User: The target is a bacterial CheW-like domain-containing protein, and the binder is a 64-residue minibinder. Where do they meet?
Target: MNQLLPFKLGTEVYALELPEIQEVVENPQIHDLPGAPETLAGAIAFHGRIVPVVDLPLLLGFPAGNRFDRLIVLSDRHGPMALWIDQMCPIMTLNLTHEILSQSSSEADCIRGVLNCQGEIISLLDIDQLQAKLEQLCAGTGG
Starting binder: QKLSKEERERLRKDFMFMFRLFLRFFSKFLEEHKRGDEEERRKFLEFFEFMTKEFLEYLKEEEQ

Predicted complex (target, then binder):
Amino acid sequence: MNQLLPFKLGTEVYALELPEIQEVVENPQIHDLPGAPETLAGAIAFHGRIVPVVDLPLLLGFPAGNRFDRLIVLSDRHGPMALWIDQMCPIMTLNLTHEILSQSSSEADCIRGVLNCQGEIISLLDIDQLQAKLEQLCAGTGG
Amino acid sequence: QKLSKEERERLRKDFMFMFRLFLRFFSKFLEEHKRGDEEERRKFLEFFEFMTKEFLEYLKEEEQ
């Protein structure tokens, strides 16, 4: 059995597996980096580290809105990143290998799988694709 | 507490990543708005102070 943390971006539901999450931080002080794309909300101090904050709804093409007062700080495996989201949902328990409808590894939509859970479509977030997008902001490929 | 070699390298990489982003956007700011945009200049200074404060605190703790 697997545990997921579902969350909303706009009206759509996305999720992360709990091992992909280090901590959910409440009422963070986000330090603005001027001139950065809106998708980079800034950075926070987190246990002595400087962690970039991704405005996930904007990154994935959803409208601007009220962001939840918490950030999802991802596990350290891929480098530091925190996600700002629209709404958090209660933790779910399910068997991912039996519930997954499709697995995708080629789209730049940051989804690694899709679930149908009791009529609700849930998109599993692909952290590797997210990290790649964040690194593109740093590399300045557009000049 | 003394940090491991891996922990120290990770903190350096975190700082360098954010510093590269800072330099990229600050350089663009200087090219486009060399004067007259005091509020944006202040925000760059504040972000720089944030980054360096976190890194300096790491260095102080290592000395203890």

Reply: The site spans the target's H31 to P37 loop, strand residues A43 to A45 and R49 to P52, D76 and P80, and the helix around C138. Two binder helices lie against it. All structures and binding effects here are computational predictions, with no experimental measurements behind them.

User: What do the binder mutations R20L, R24N and F44N do together?

Reply: The calculation strongly disfavors them. In the starting design, R24 hydrogen-bonds to the backbone of target L137 and F44 rests on target L33 and P34, while R20 has no lasting contact. The variant has no reliable pose. Asparagine may be too short and polar for either job, but the effects cannot be separated.

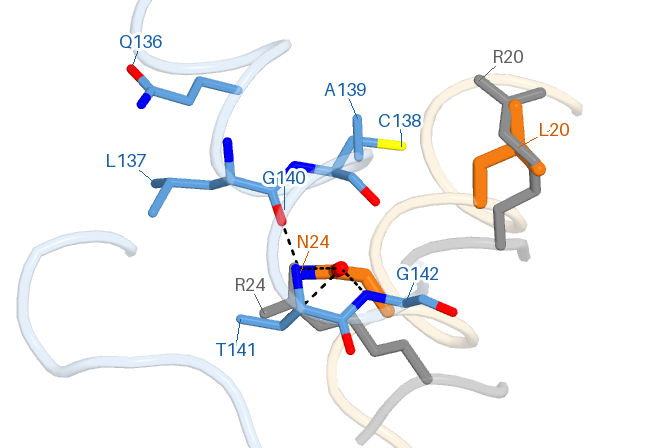
R24N and R20L near target L137 to G140, with old side chains gray, new ones orange and target residues blue. Here and below, any dashes link polar atoms that lie close in one sampled model; only those that persist from model to model count as bonds in the text.

User: And L21Y?

Reply: It brings a large predicted loss. Tyrosine touches target C138, as leucine does, but binder F17 loses its contact with that cysteine. The ring is probably too bulky for this spot.

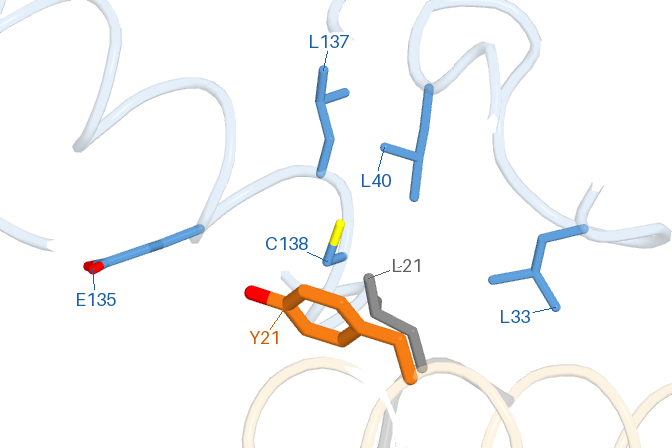
L21Y with target L33, L40, E135, L137 and C138.

User: What about K13R?

Reply: The modelled interaction is essentially unchanged. Lysine has no persistent contact, and arginine forms a salt bridge with target D76 to no evident benefit. The starting design remains the incumbent, the best so far.

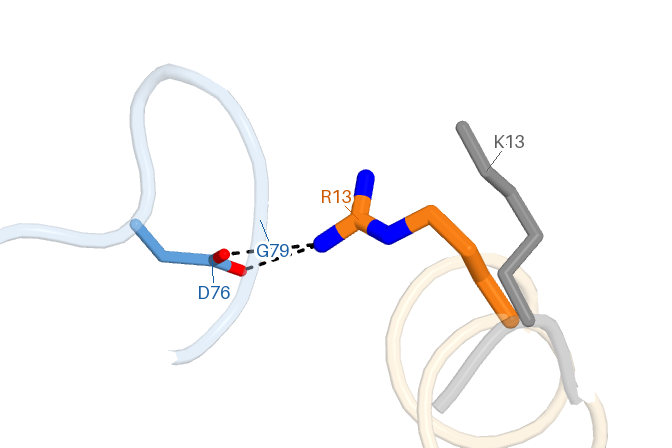
K13R with target D76 and G79.

User: How do L21T, K28R and E54I fare?

Reply: They give a predicted gain, and this variant becomes the incumbent. T21 keeps the contact with target C138. R28 grazes target G140, where lysine made no steady contact, and binder F25 now reaches G140 too. I54 lies on target A45 and I50, as glutamate did, and plausibly suits those nonpolar side chains better. All three carry forward, with none singled out for credit.

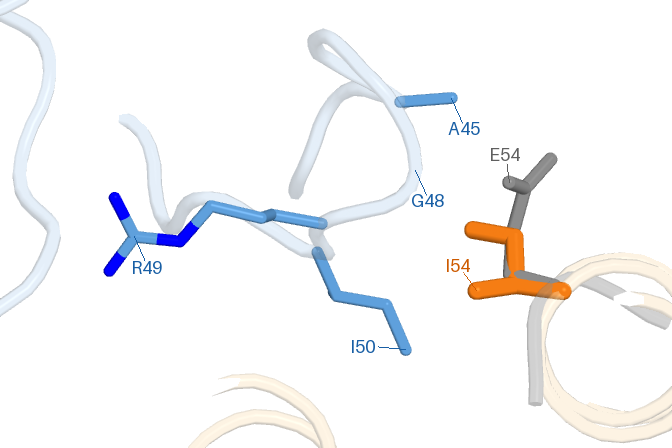
E54I with target A45, G48, R49 and I50.

User: What happens with D14E, E40Q and I54V?

Reply: The prediction hardly moves, so the incumbent stays. E14 preserves the salt bridge to target R49, Q40 only brushes target P34, and the shorter V54 keeps target I50 but loses A45. The salt bridge from binder K43 to target D32 also goes, suggesting it is dispensable.

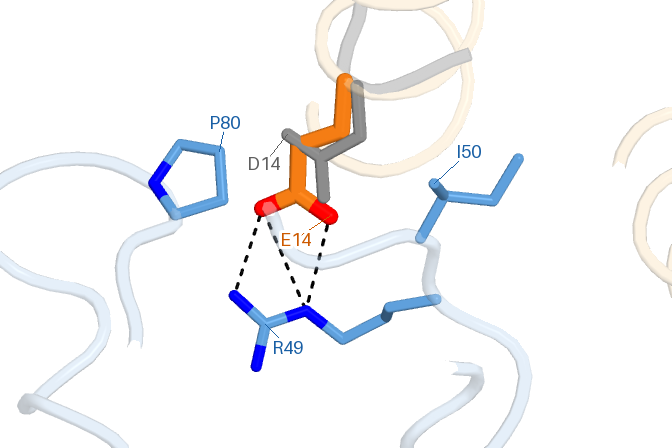
D14E with target R49, I50 and P80.

User: And F25I with F50D and M51G?

Reply: This variant is heavily disfavored by the calculation. In the incumbent, F25 covers the target loop from L33 to P37, F50 sits on target H31, A43 to A45 and I50, and M51 also meets I50. No dependable pose emerges. Likely causes include lost ring surface, a charge on a nonpolar patch and a helix-loosening glycine.

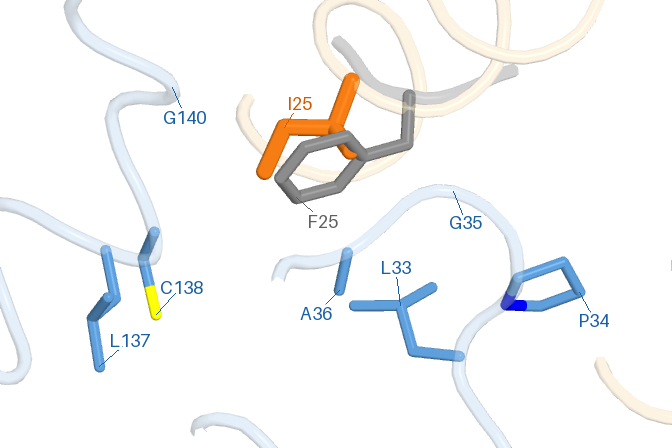
F25I, laid onto the earlier design's pose, with target L33 to A36, C138 and G140.

User: What does K13R do on the current incumbent?

Reply: It is neutral in the calculation. Where lysine has no regular partner, arginine now sits near the like-charged target R49, without a salt bridge to D76. It is not adopted.

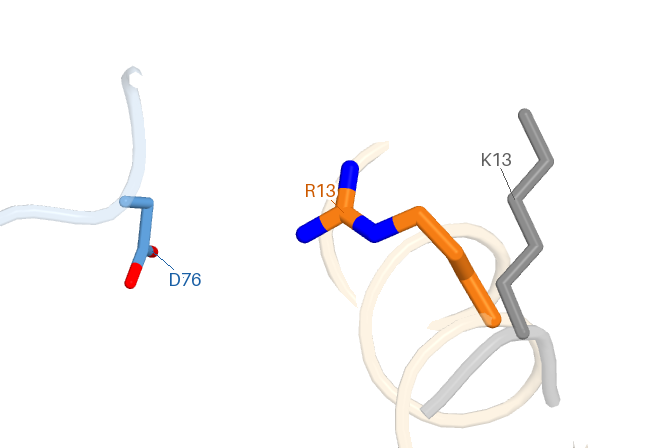
K13R with target D76.

User: How about F15M, K43V and F47M?

Reply: The modelled interaction gets much weaker. In the incumbent, F15 skims target I50, K43 pairs with target D32 and touches P34, and F47 spreads over target H31 to L33 and A43. The variant cannot be placed with confidence. Losing the broad F47 ring is a plausible cause, though not an isolated one.

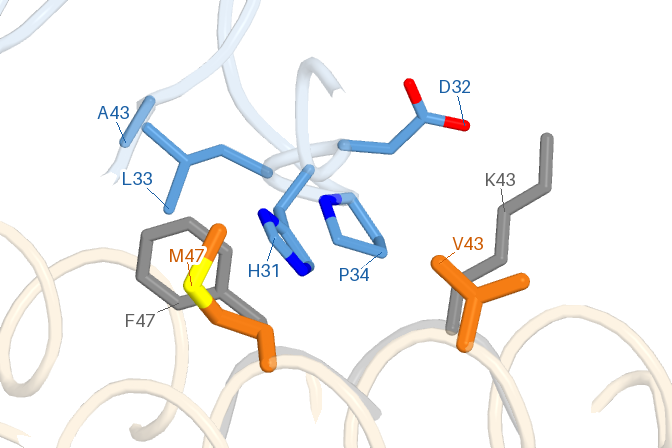
F47M and K43V with target H31 to P34 and A43.

User: What does F50W do?

Reply: It gives neither a predicted gain nor a loss. Tryptophan keeps phenylalanine's contacts and adds a hydrogen bond to target H31. Binder I54 and Y58 reach target G48, while K43 loses its salt bridge. There seems to be room for a larger ring, but the incumbent keeps F50.

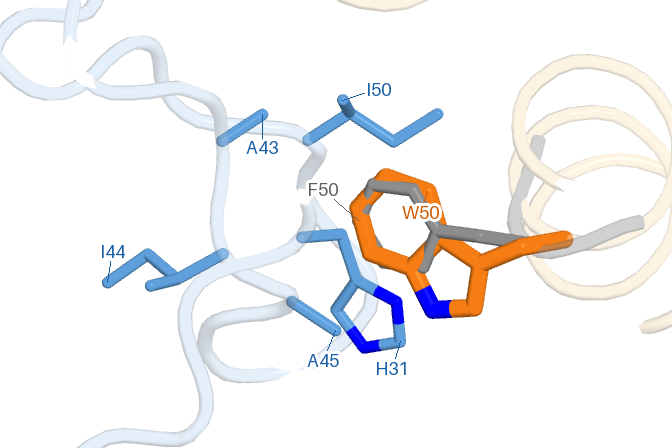
F50W with target H31, A43 to A45 and I50.

User: And R10Y, L11N and F17I?

Reply: Together they produce a predicted loss. Tyrosine cannot replace the salt bridge from R10 to target D76. N11 only grazes target G48 and R49, whereas leucine leans on R49, and I17 gives up phenylalanine's contact with target C138. Any of these could contribute.

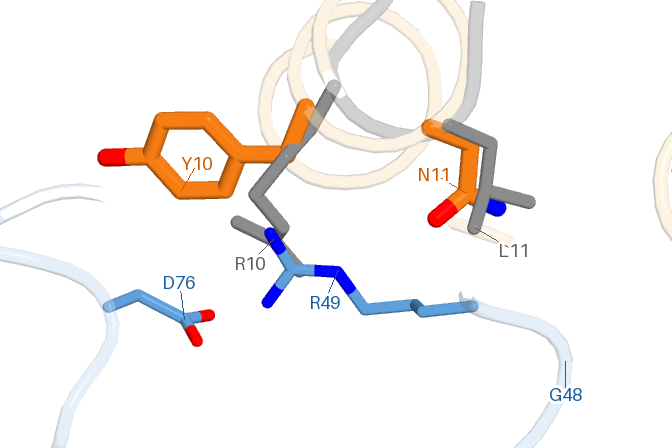
R10Y and L11N with target G48, R49 and D76.

User: What about I54Q alone?

Reply: The modelled interaction gets weaker. Glutamine keeps target I50 but loses A45, and binder R10 no longer packs against target D76. Valine also loses A45 in a neutral variant, so glutamine's polarity may matter more than the missing contact.

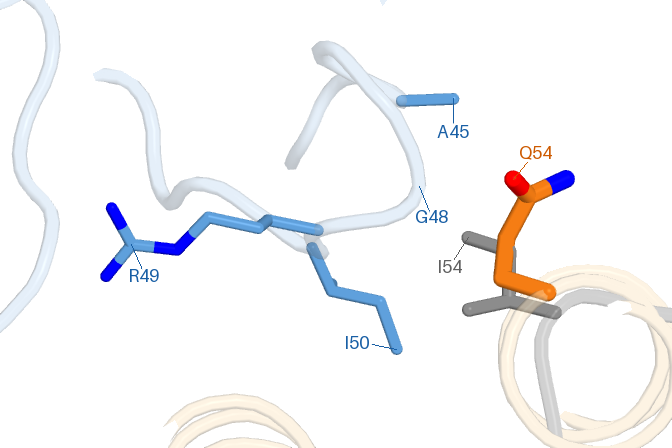
I54Q with target A45, G48, R49 and I50.

User: How do R10Y, T21Y and I54F fare?

Reply: The predicted loss is large. They replace the binder's partners for target D76, C138, and A45 and I50, respectively, and no trustworthy pose results. Tyrosine at 21 is already disfavored alone, so this says little about phenylalanine at 54.

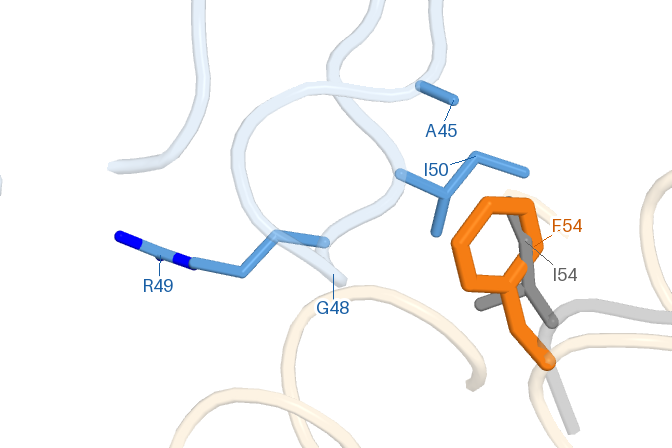
I54F with target A45, G48, R49 and I50.

User: And F25V?

Reply: The calculation disfavors it. Valine retains target G35 and A36 but loses L33, P37 and G140. Binder F17 picks up target P52, L134 and E135, apparently without compensating. A small side chain seems unable to span the gap between this loop and G140.

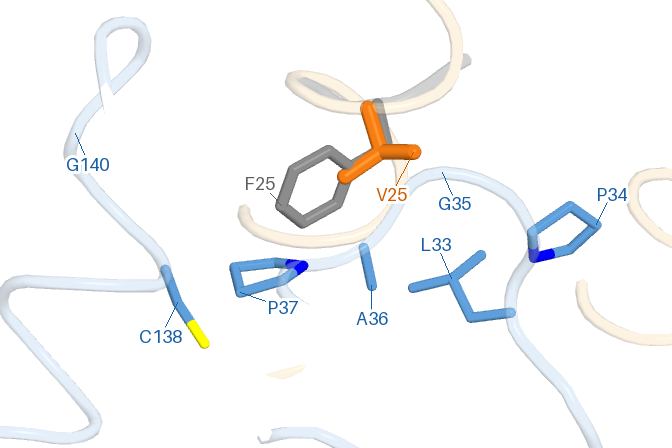
F25V with target L33 to P37, C138 and G140.

User: What happens with F44Y, F50Q and M51S?

Reply: The modelled interaction weakens sharply. In the incumbent, F44 lies on target P34, F50 on the strand patch around target A43 to A45, and M51 on target I50. The variant's pose is uncertain. Each mutation adds polarity, which probably suits this largely nonpolar surface poorly.

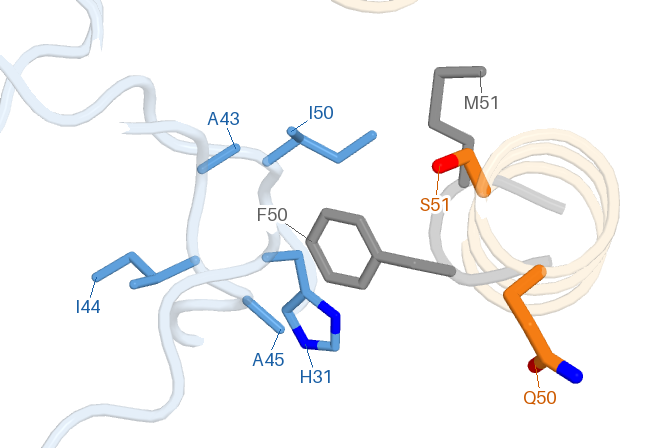
F50Q and M51S, laid onto the earlier design's pose, with target H31, A43 to A45 and I50.

User: What about M18L, F22L and E40M?

Reply: A large predicted loss follows. L18 keeps target I50 but loses P52, L22 shifts from target L33 to P34, and M40 touches P34 as glutamate does. Binder F25 gains target L40 but loses G140, and K43 loses its salt bridge. The packing rearranges, suggesting that shape matters as well as hydrophobicity.

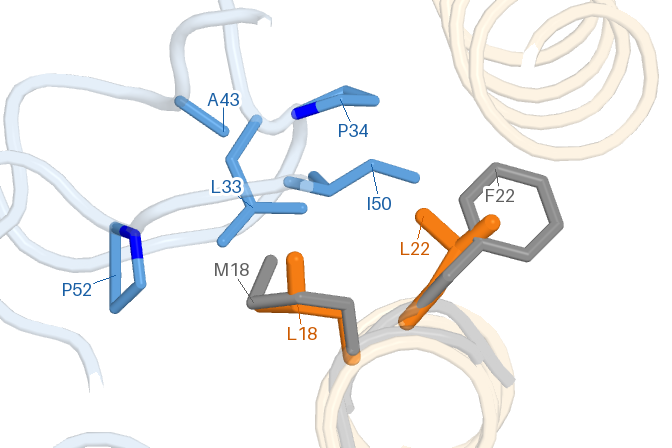
M18L and F22L with target L33, P34, A43, I50 and P52.

User: And R10Y, K43V and F47N?

Reply: They are strongly disfavored by the calculation. They remove the charges that pair with target D76 and D32, along with the ring over target H31 to L33, and leave no convincing pose. Both variants that replace F47 also carry K43V, so the blame cannot be divided.

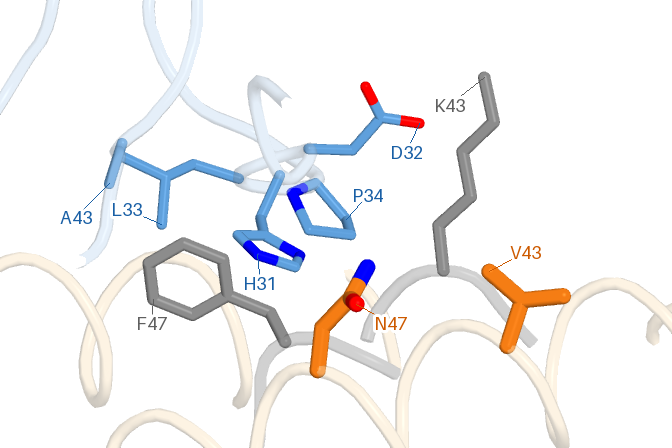
F47N and K43V with target H31 to P34 and A43.

User: What does L11F do?

Reply: The calculation favors it, making this variant the incumbent. Leucine rests against target R49, whereas phenylalanine just brushes target G48, and binder M51 loses target I50. These contacts do not explain the gain.

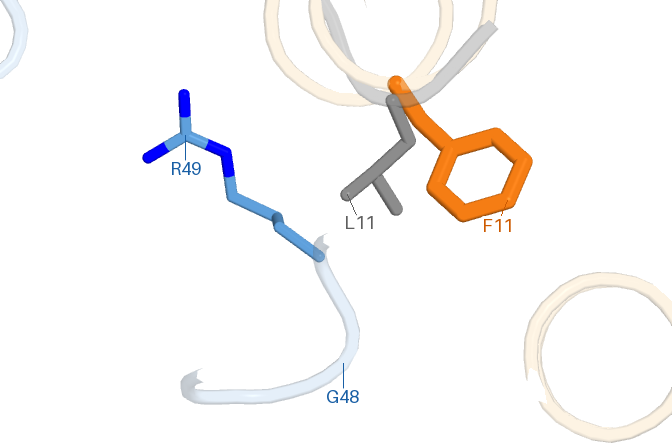
L11F with target G48 and R49.

User: How about K13R, E40L and F48Y?

Reply: The modelled interaction stays about level, and the incumbent stands. Binder positions 13 and 48 have no consistent target contact before or after, and L40, like glutamate, only skims target P34. Binder D14 loses its salt bridge to target R49 without apparent cost.

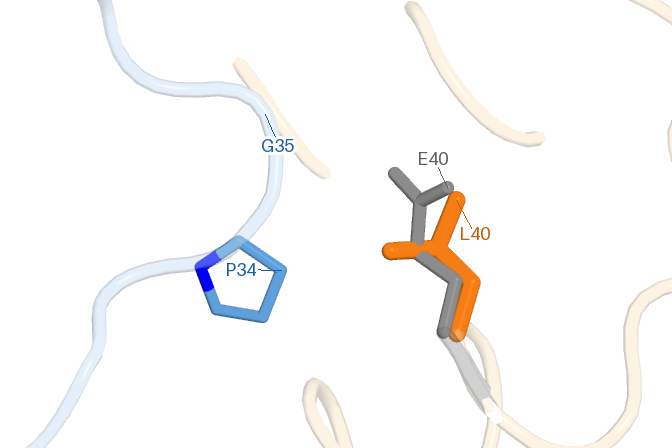
E40L with target P34 and G35.

User: Which design is best overall?

Reply: The one carrying L11F, L21T, K28R and E54I. It shows a large predicted gain over the start, and its interface is modelled with confidence.
Final binder: QKLSKEERERFRKDFMFMFRTFLRFFSRFLEEHKRGDEEERRKFLEFFEFMTKIFLEYLKEEEQ

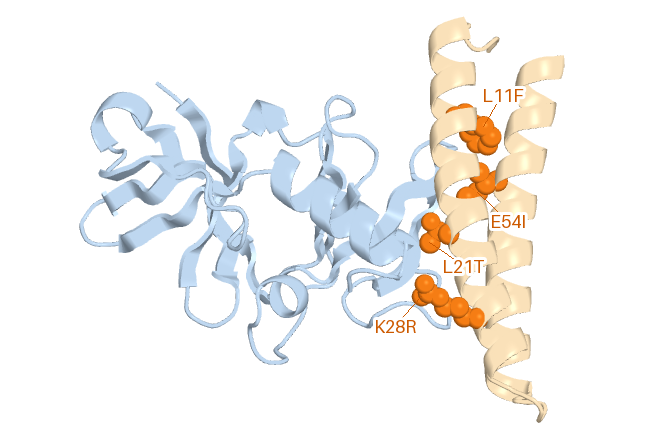
The whole final complex, with the target pale blue, the binder pale orange and side chains that differ from the start as orange spheres.

User: What does this target want from a binder?

Reply: The predictions favor a broad, nonpolar face rich in aromatic rings. Binder F25 spans the target's L33 to P37 loop and G140, and position 50 takes phenylalanine or tryptophan over target H31, A43 to A45 and I50. F47 covers target H31 to L33, supported by F17, M18, F22 and F44, though these five are changed only in combinations.

The calculation also favors isoleucine, or perhaps valine, at binder position 54 against target I50, a modest side chain such as threonine at 21 beside target C138, and phenylalanine at 11, for unclear reasons.

At the rim, binder R24 and R28 hydrogen-bond to the target backbone from C138 to G140, while R10 and D14 pair with target D76 and R49. Salt bridges seem secondary, since those from binder positions 13, 14 and 43 come or go in neutral variants.

The predictions argue against tyrosine at binder position 21, valine at 25 and glutamine at 54 and, less specifically, against shrinking the central aromatic residues or making them polar.